# Mutating a minibinder against a BAH domain-containing protein

The target was a eukaryotic BAH domain-containing protein.

Target sequence: MNYPPGKIILLDEFEDNPEKWIGDYFRVVGKLIYYNMSKNLAVIEQHVKYTTDKGKQRDGQLHDNIRTRKCFLIVDTKLVEDEPYIEDKNVEFLGLLINDNIYDSKFYQLPQKIKEMITADIQRTRFPLLEARTFRTVDFMDMDFYQYVVNIRNKCEQEE

Starting binder sequence: MNLKELKELLFEIVDMLGEISFKEVGERMIAAVEKVLRENKELTGEERRKLRGIIEVLNKLIERHENGEVPIDSEDFELVIKLFL

This is the structural model for those sequences.
Amino acid sequence: MNYPPGKIILLDEFEDNPEKWIGDYFRVVGKLIYYNMSKNLAVIEQHVKYTTDKGKQRDGQLHDNIRTRKCFLIVDTKLVEDEPYIEDKNVEFLGLLINDNIYDSKFYQLPQKIKEMITADIQRTRFPLLEARTFRTVDFMDMDFYQYVVNIRNKCEQEE
Amino acid sequence: MNLKELKELLFEIVDMLGEISFKEVGERMIAAVEKVLRENKELTGEERRKLRGIIEVLNKLIERHENGEVPIDSEDFELVIKLFL
């Protein structure tokens, strides 16, 4: 397999900037919350932690406000269909990010419960779709640690 | 030692998990990275930042393990290697 090295970002970047990343390869890890073999569809979830603007607390000190946001990514598994998908396990995909086809939207093929989860905090009509090229399970991965590592790595790449 | 050789060495150290403790694996990985930082004068600034990032993350991983947070195995060490190197 001769795929480009996947870029590594967290799923909030896809949700916040869906057009920015279309056409690039990504390596993502998340919890598999939905898989349907006959539709070749999966959904992965991340719980992304972030800080909001600092403000004074009652003790007169500045503190970061840590928030958690649930983020999702729809994955087309057509090219990785003979893999051991187990819901609630952490999985890694390498794939190409594309826009979902408005005439045959993968989002609308999802169960209602899953669609409601994806749109609970975000109103949008277009959802990025990852066309997976590789799959593996990443059992026992600590997702809080994964997010911490990705954030440190991305900070190192941005500095001179 | 260059970064490719360092990557190979770090994976070899991770393979010792079970023969040596989780903390010892992390400490040996840190020592290897620190040695490269000290001795390889041809590293770029970006490469130096990545190696310091590895040390920071490995110290955090050891701390989490010592605090009893989540059963952690070789996958966490391998994640660090794969994401940085």

Every structure and binding outcome here came from a computed prediction, not a measurement.

## 1. R64E+E75M

R64E+E75M is worth a look because it was predicted to impair binding. In the parent, the starting design, R64 on helix 3 formed a salt bridge with target D142 and rested against target F145, while E75 on helix 4 touched target D139. The mutant could not be placed reliably. Glutamate probably turned the attraction to D142 into repulsion, though the methionine may also have contributed.

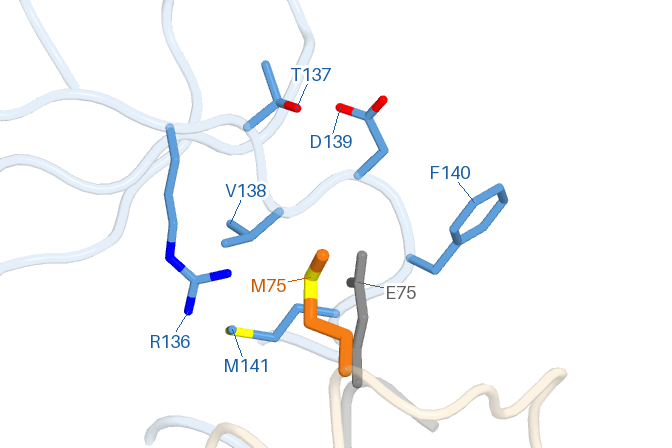
E75M near target R136, D139 and F140, with the old side chain in gray, the new one in orange and target residues in blue. In every panel, a dashed line is a polar contact in that particular model; only those that persist from model to model count as bonds in the text.

## 2. V57I+R64D

The prediction for V57I+R64D was weaker binding. Binder V57, on helix 3, had nestled against target F145, Y148 and I152, and no dependable model showed how the larger isoleucine would fit. Once again an acid replaced the partner of target D142, making charge repulsion a plausible shared cause.

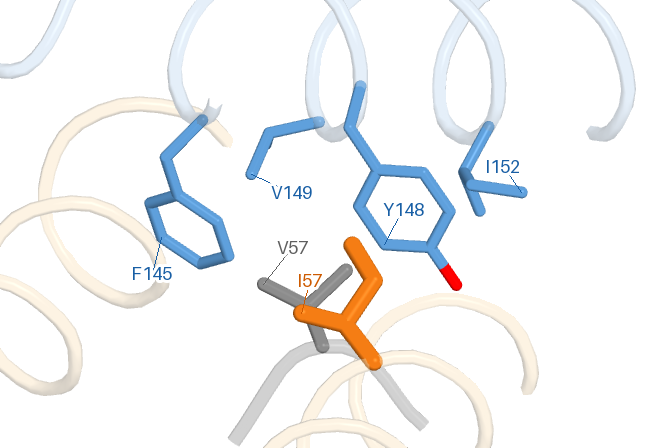
V57I beside target F145, Y148, V149 and I152.

## 3. R49E

R49E reduced predicted target engagement relative to the parent. This helix 3 arginine had hydrogen-bonded to the backbone of target C156 and E159 and lain against target E159 and E160. The mutant's placement was uncertain, but a glutamate side chain cannot donate those bonds and would probably be repelled by the target's acidic tail.

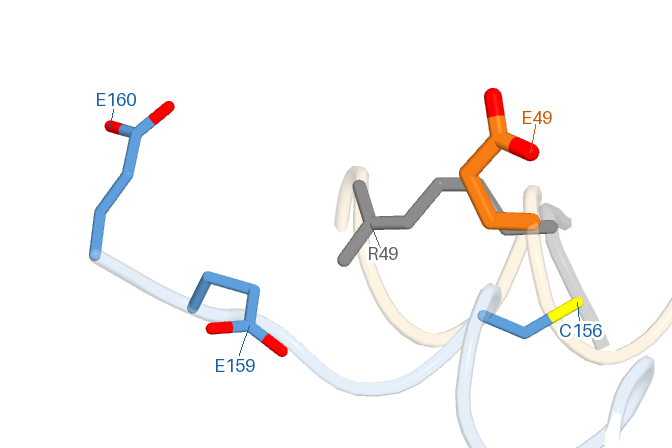
R49E with target C156, E159 and E160.

## 4. G53M+L79F

G53M+L79F merits attention for a predicted loss of binding. Binder G53, on helix 3, had only grazed target I152 and C156, whereas L79, on helix 4, sat against target M141, F145 and Y146. No trustworthy complex emerged. Both mutations added bulk, so either might have crowded the target helix.

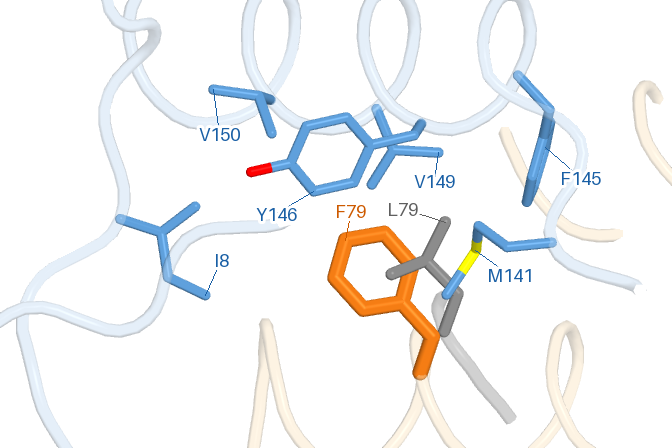
L79F among target I8, M141, F145, Y146 and V149.

## 5. E56W+F84T

E56W+F84T was expected to weaken binding. On binder helix 3, E56 had made only glancing contact with target Y148 and I152. On helix 4, F84 had covered target V149, I152 and R153. I suspect that small, polar threonine could not replace that ring, but with no reliable structure and a second mutation present, the cause remained open.

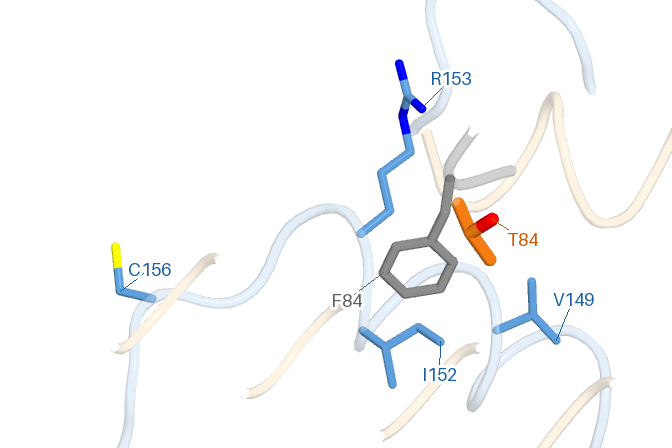
F84T facing target V149, I152, R153 and C156.

## 6. V57I+L83W

With V57I+L83W, modelled engagement fell below the parent's. Binder L83, on helix 4, had touched target I8 and V149 while its backbone hydrogen-bonded to target R153. The mutant had no convincing bound arrangement. Tryptophan may have been too large here, although V57I, also present in mutant 2, could share the blame.

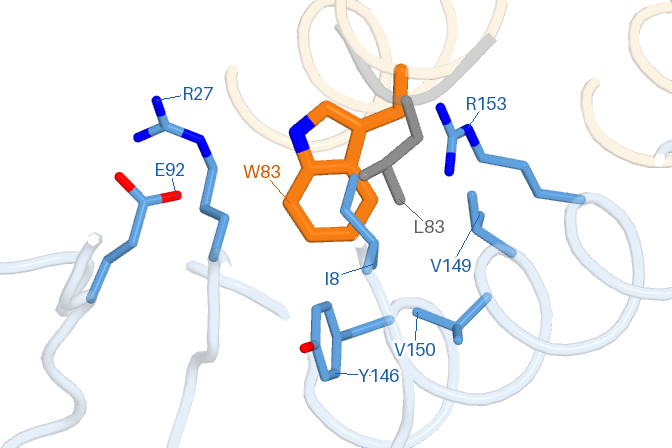
L83W surrounded by target I8, R27, Y146, V149 and R153.

## 7. E75D+D76N

E75D+D76N is worth a look because it was predicted to improve binding. On binder helix 4, E75 had touched target D139, whereas the shorter D75 formed a salt bridge with target R136. Binder N76 kept the aspartate's contact with target F145 and added hydrogen bonds to the backbone of target F140 and D142.

Asparagine can donate hydrogen bonds and carries no negative charge, which probably suited this acidic loop, though neither mutation was tested alone. Elsewhere, binder K50 gained a salt bridge with target E157 and binder V70 met target D142, while binder L83 lost its backbone bond to target R153. This mutant became the parent.

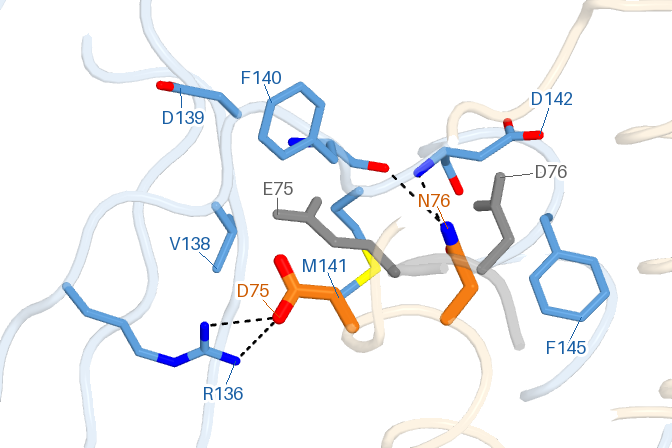
E75D+D76N alongside target R136, D139, F140, D142 and F145.

## 8. D73M+N76L

The computed result for D73M+N76L was weaker binding than the new parent's. Binder loop position 73 touched target F140 as either aspartate or methionine. Binder L76, however, lost the asparagine's hydrogen bonds and only brushed target M141, D142 and F145, which seems the likelier cause. Binder E56 and V57 also lost contact with target Y148, although binder L83 regained its backbone bond to target R153.

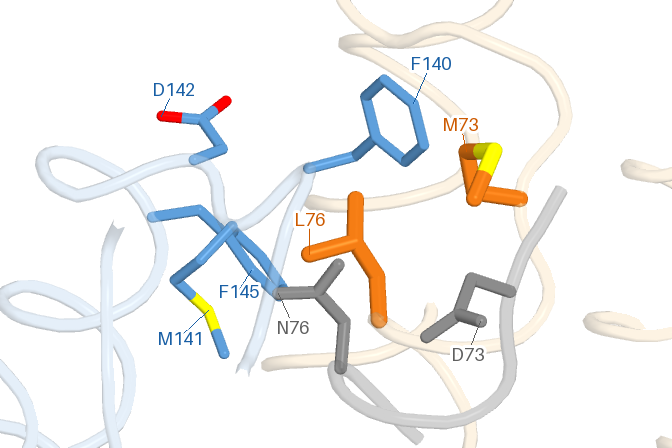
D73M+N76L with target F140, M141, D142 and F145.

## 9. V57A+N76D

V57A+N76D lowered predicted engagement. In the parent, V57 contacted target F145, Y148, V149 and I152, a hydrophobic patch that alanine would fill less well. Restoring aspartate at binder position 76 also removed a hydrogen bond donor beside the target loop. Either could have mattered, and the modelled complex was too uncertain to say more.

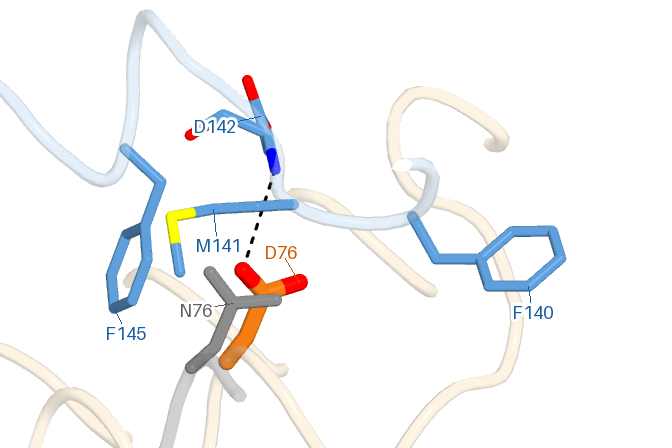
N76D next to target F140, M141, D142 and F145.

## 10. D75H+L83Q

D75H+L83Q is of interest because it left predicted binding about the same. Binder H75 leaned on target V138 instead of forming a salt bridge with target R136. Binder Q83 still reached target I8, V149 and R153, but not V150. The salt bridge from binder K50 to target E157 also disappeared. Those bridges may have been dispensable, or the mutations may have offset each other. The parent was retained.

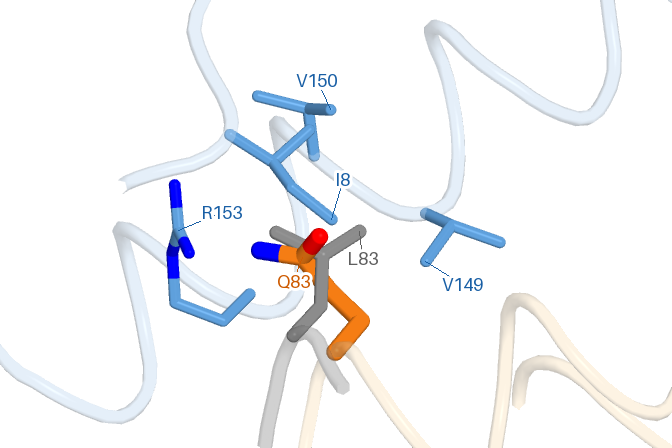
L83Q near target I8, V149, V150 and R153.

## 11. E46L+R64K

E46L+R64K was expected to strengthen binding. On binder helix 3, E46 had held a negative charge close to target E157, and leucine replaced that pairing with a packing contact. Binder K64 preserved the salt bridge to target D142 and, along with binder K60, gained contact with target F145. Less repulsion and closer packing could both have helped. Both mutations were carried forward into the next parent.

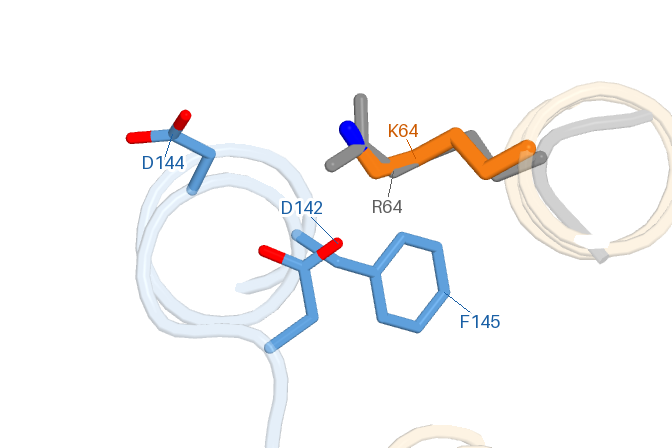
R64K beside target D142, D144 and F145.

## 12. L83A

L83A greatly improved modelled engagement relative to the parent. Leucine had pressed against target I8, V149, V150 and R153. Alanine gave up that packing, but its backbone hydrogen-bonded to target R153, and binder L79 now reached target I8.

The smaller side chain probably let helix 4 settle more comfortably, which would fit the poorer tryptophan mutant and the neutral glutamine one, although both carried second mutations. The backbone bond may not be the whole explanation, since some leucine-bearing designs made it too. This mutant became the parent.

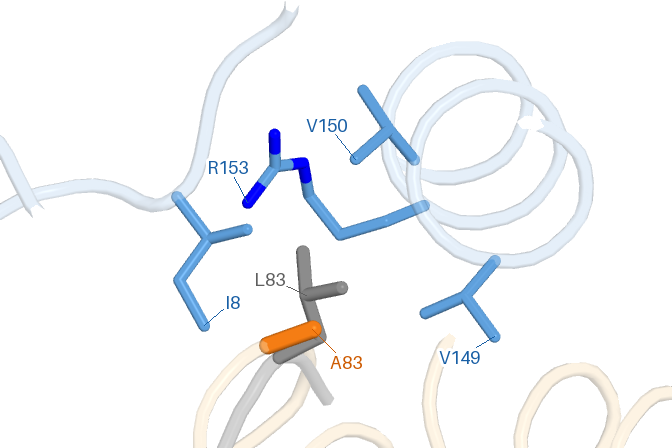
L83A facing target I8, V149, V150 and R153.

## 13. G53F+V57M

G53F+V57M is worth a look because it was predicted to impair binding. Binder F53 lay against target I152 and C156, which glycine had scarcely reached, but binder M57 lost valine's contact with target F145. Binder L46 lost its packing and K50 its salt bridge with target E157, and the bond from binder A83 to target R153 vanished. Extra bulk on helix 3 may have propped that end of the interface open.

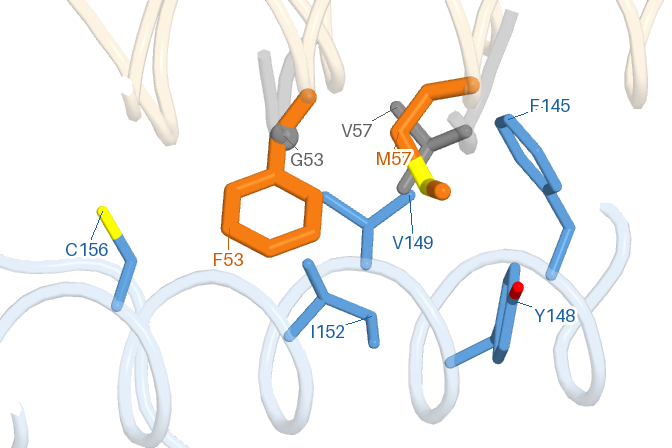
G53F+V57M along target F145, Y148, V149, I152 and C156.

## 14. D75L+V80F

The prediction for D75L+V80F was weaker binding. Binder L75 touched target V138 and F140 but surrendered the salt bridge with target R136, which paired with binder E78 instead. On helix 4, F80 kept valine's contact with target F145 and added target V149. Meanwhile, binder K50 lost its bridge to target E157, and binder A83 its bond to target R153. As in mutant 13, local packing seemed to come at the expense of polar contacts elsewhere.

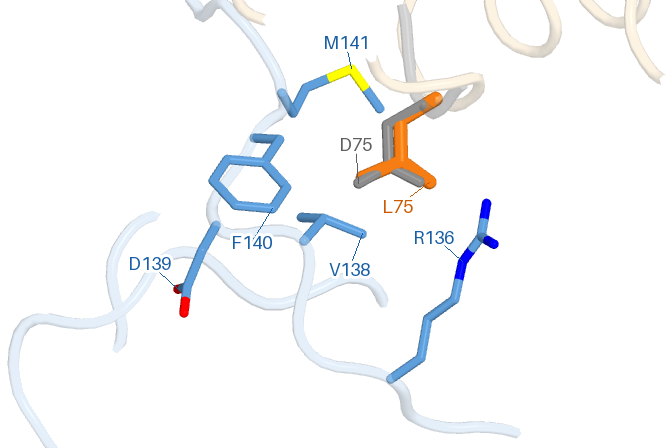
D75L near target R136, V138 and F140.

## 15. L61W+D73L

L61W+D73L sharply reduced predicted engagement. Binder position 61, on helix 3, still touched target F145, and binder position 73 still touched target F140. However, the binder shifted: its K60 and K64 came away from target F145, and its V70 from target D142. Tryptophan plausibly acted as a wedge, though the loop mutation could also have contributed.

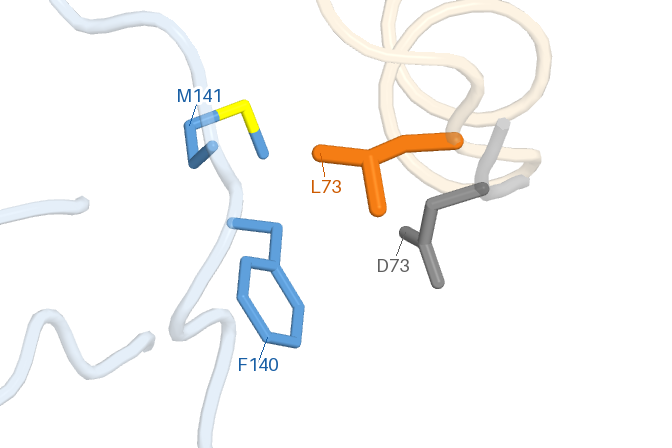
D73L with target F140 and M141.

## 16. N76H

N76H merits attention for leaving predicted binding roughly unchanged. Histidine stayed against target M141 and F145 and kept the hydrogen bond to the backbone of target D142, but not that of F140. Binder D73, D75 and F84 also lost some packing, so the contacts do not fully explain the tolerance. A polar side chain bonding to the loop may have been enough. The parent kept its asparagine.

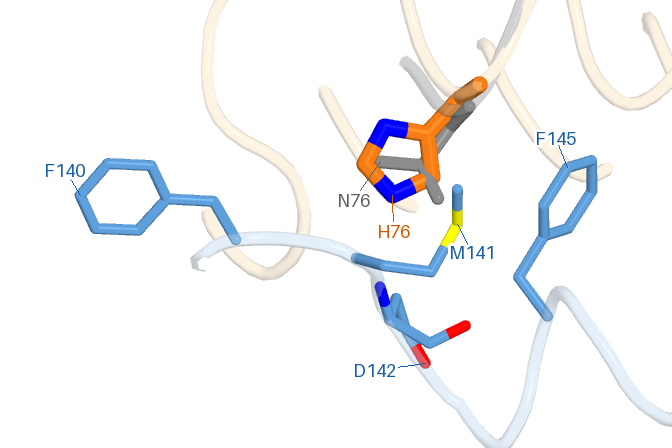
N76H beside target F140, M141, D142 and F145.

## What this target wants from a binder

The best design was mutant 12, carrying E46L+R64K+E75D+D76N+L83A. Its predicted binding was far better than the starting design's, and its interface was modelled with confidence.

Final binder sequence: MNLKELKELLFEIVDMLGEISFKEVGERMIAAVEKVLRENKELTGLERRKLRGIIEVLNKLIEKHENGEVPIDSDNFELVIKAFL

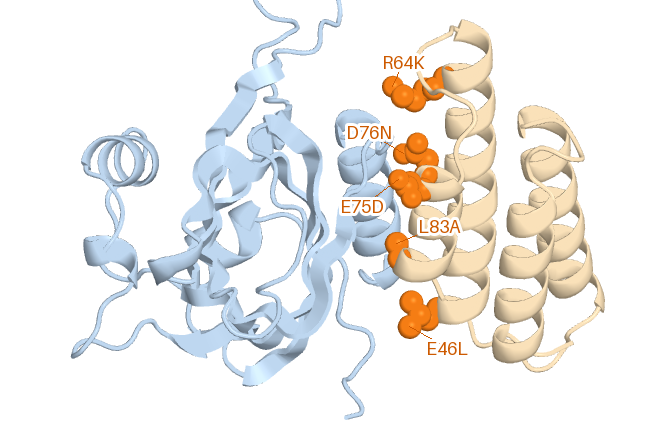
The whole final complex, with the target in pale blue, the binder in pale orange and side chains that differ from the start as orange spheres.

The predictions favored a closely fitted hydrophobic surface against the target helix bearing F145, Y148, V149 and I152. The binder supplied it through the moderately sized V57, L61, L79 and V80 and the aromatic F84. Alanine at binder position 83 gave the clearest single-mutation gain, and position 53 did best as glycine.

Around that core, they favored positive side chains at binder positions 49 and 64, facing the target's acidic tail and D142 respectively, and a polar hydrogen bond donor at binder position 76 for the target loop's backbone. The best design also placed an uncharged L46 beside target E157 and a short acid, D75, beside target R136.

The predictions argued against acids at binder positions 49, 64 and 76, and against extra bulk at 53, 57, 61, 79, 80 and 83, although most of those warnings came from paired mutations.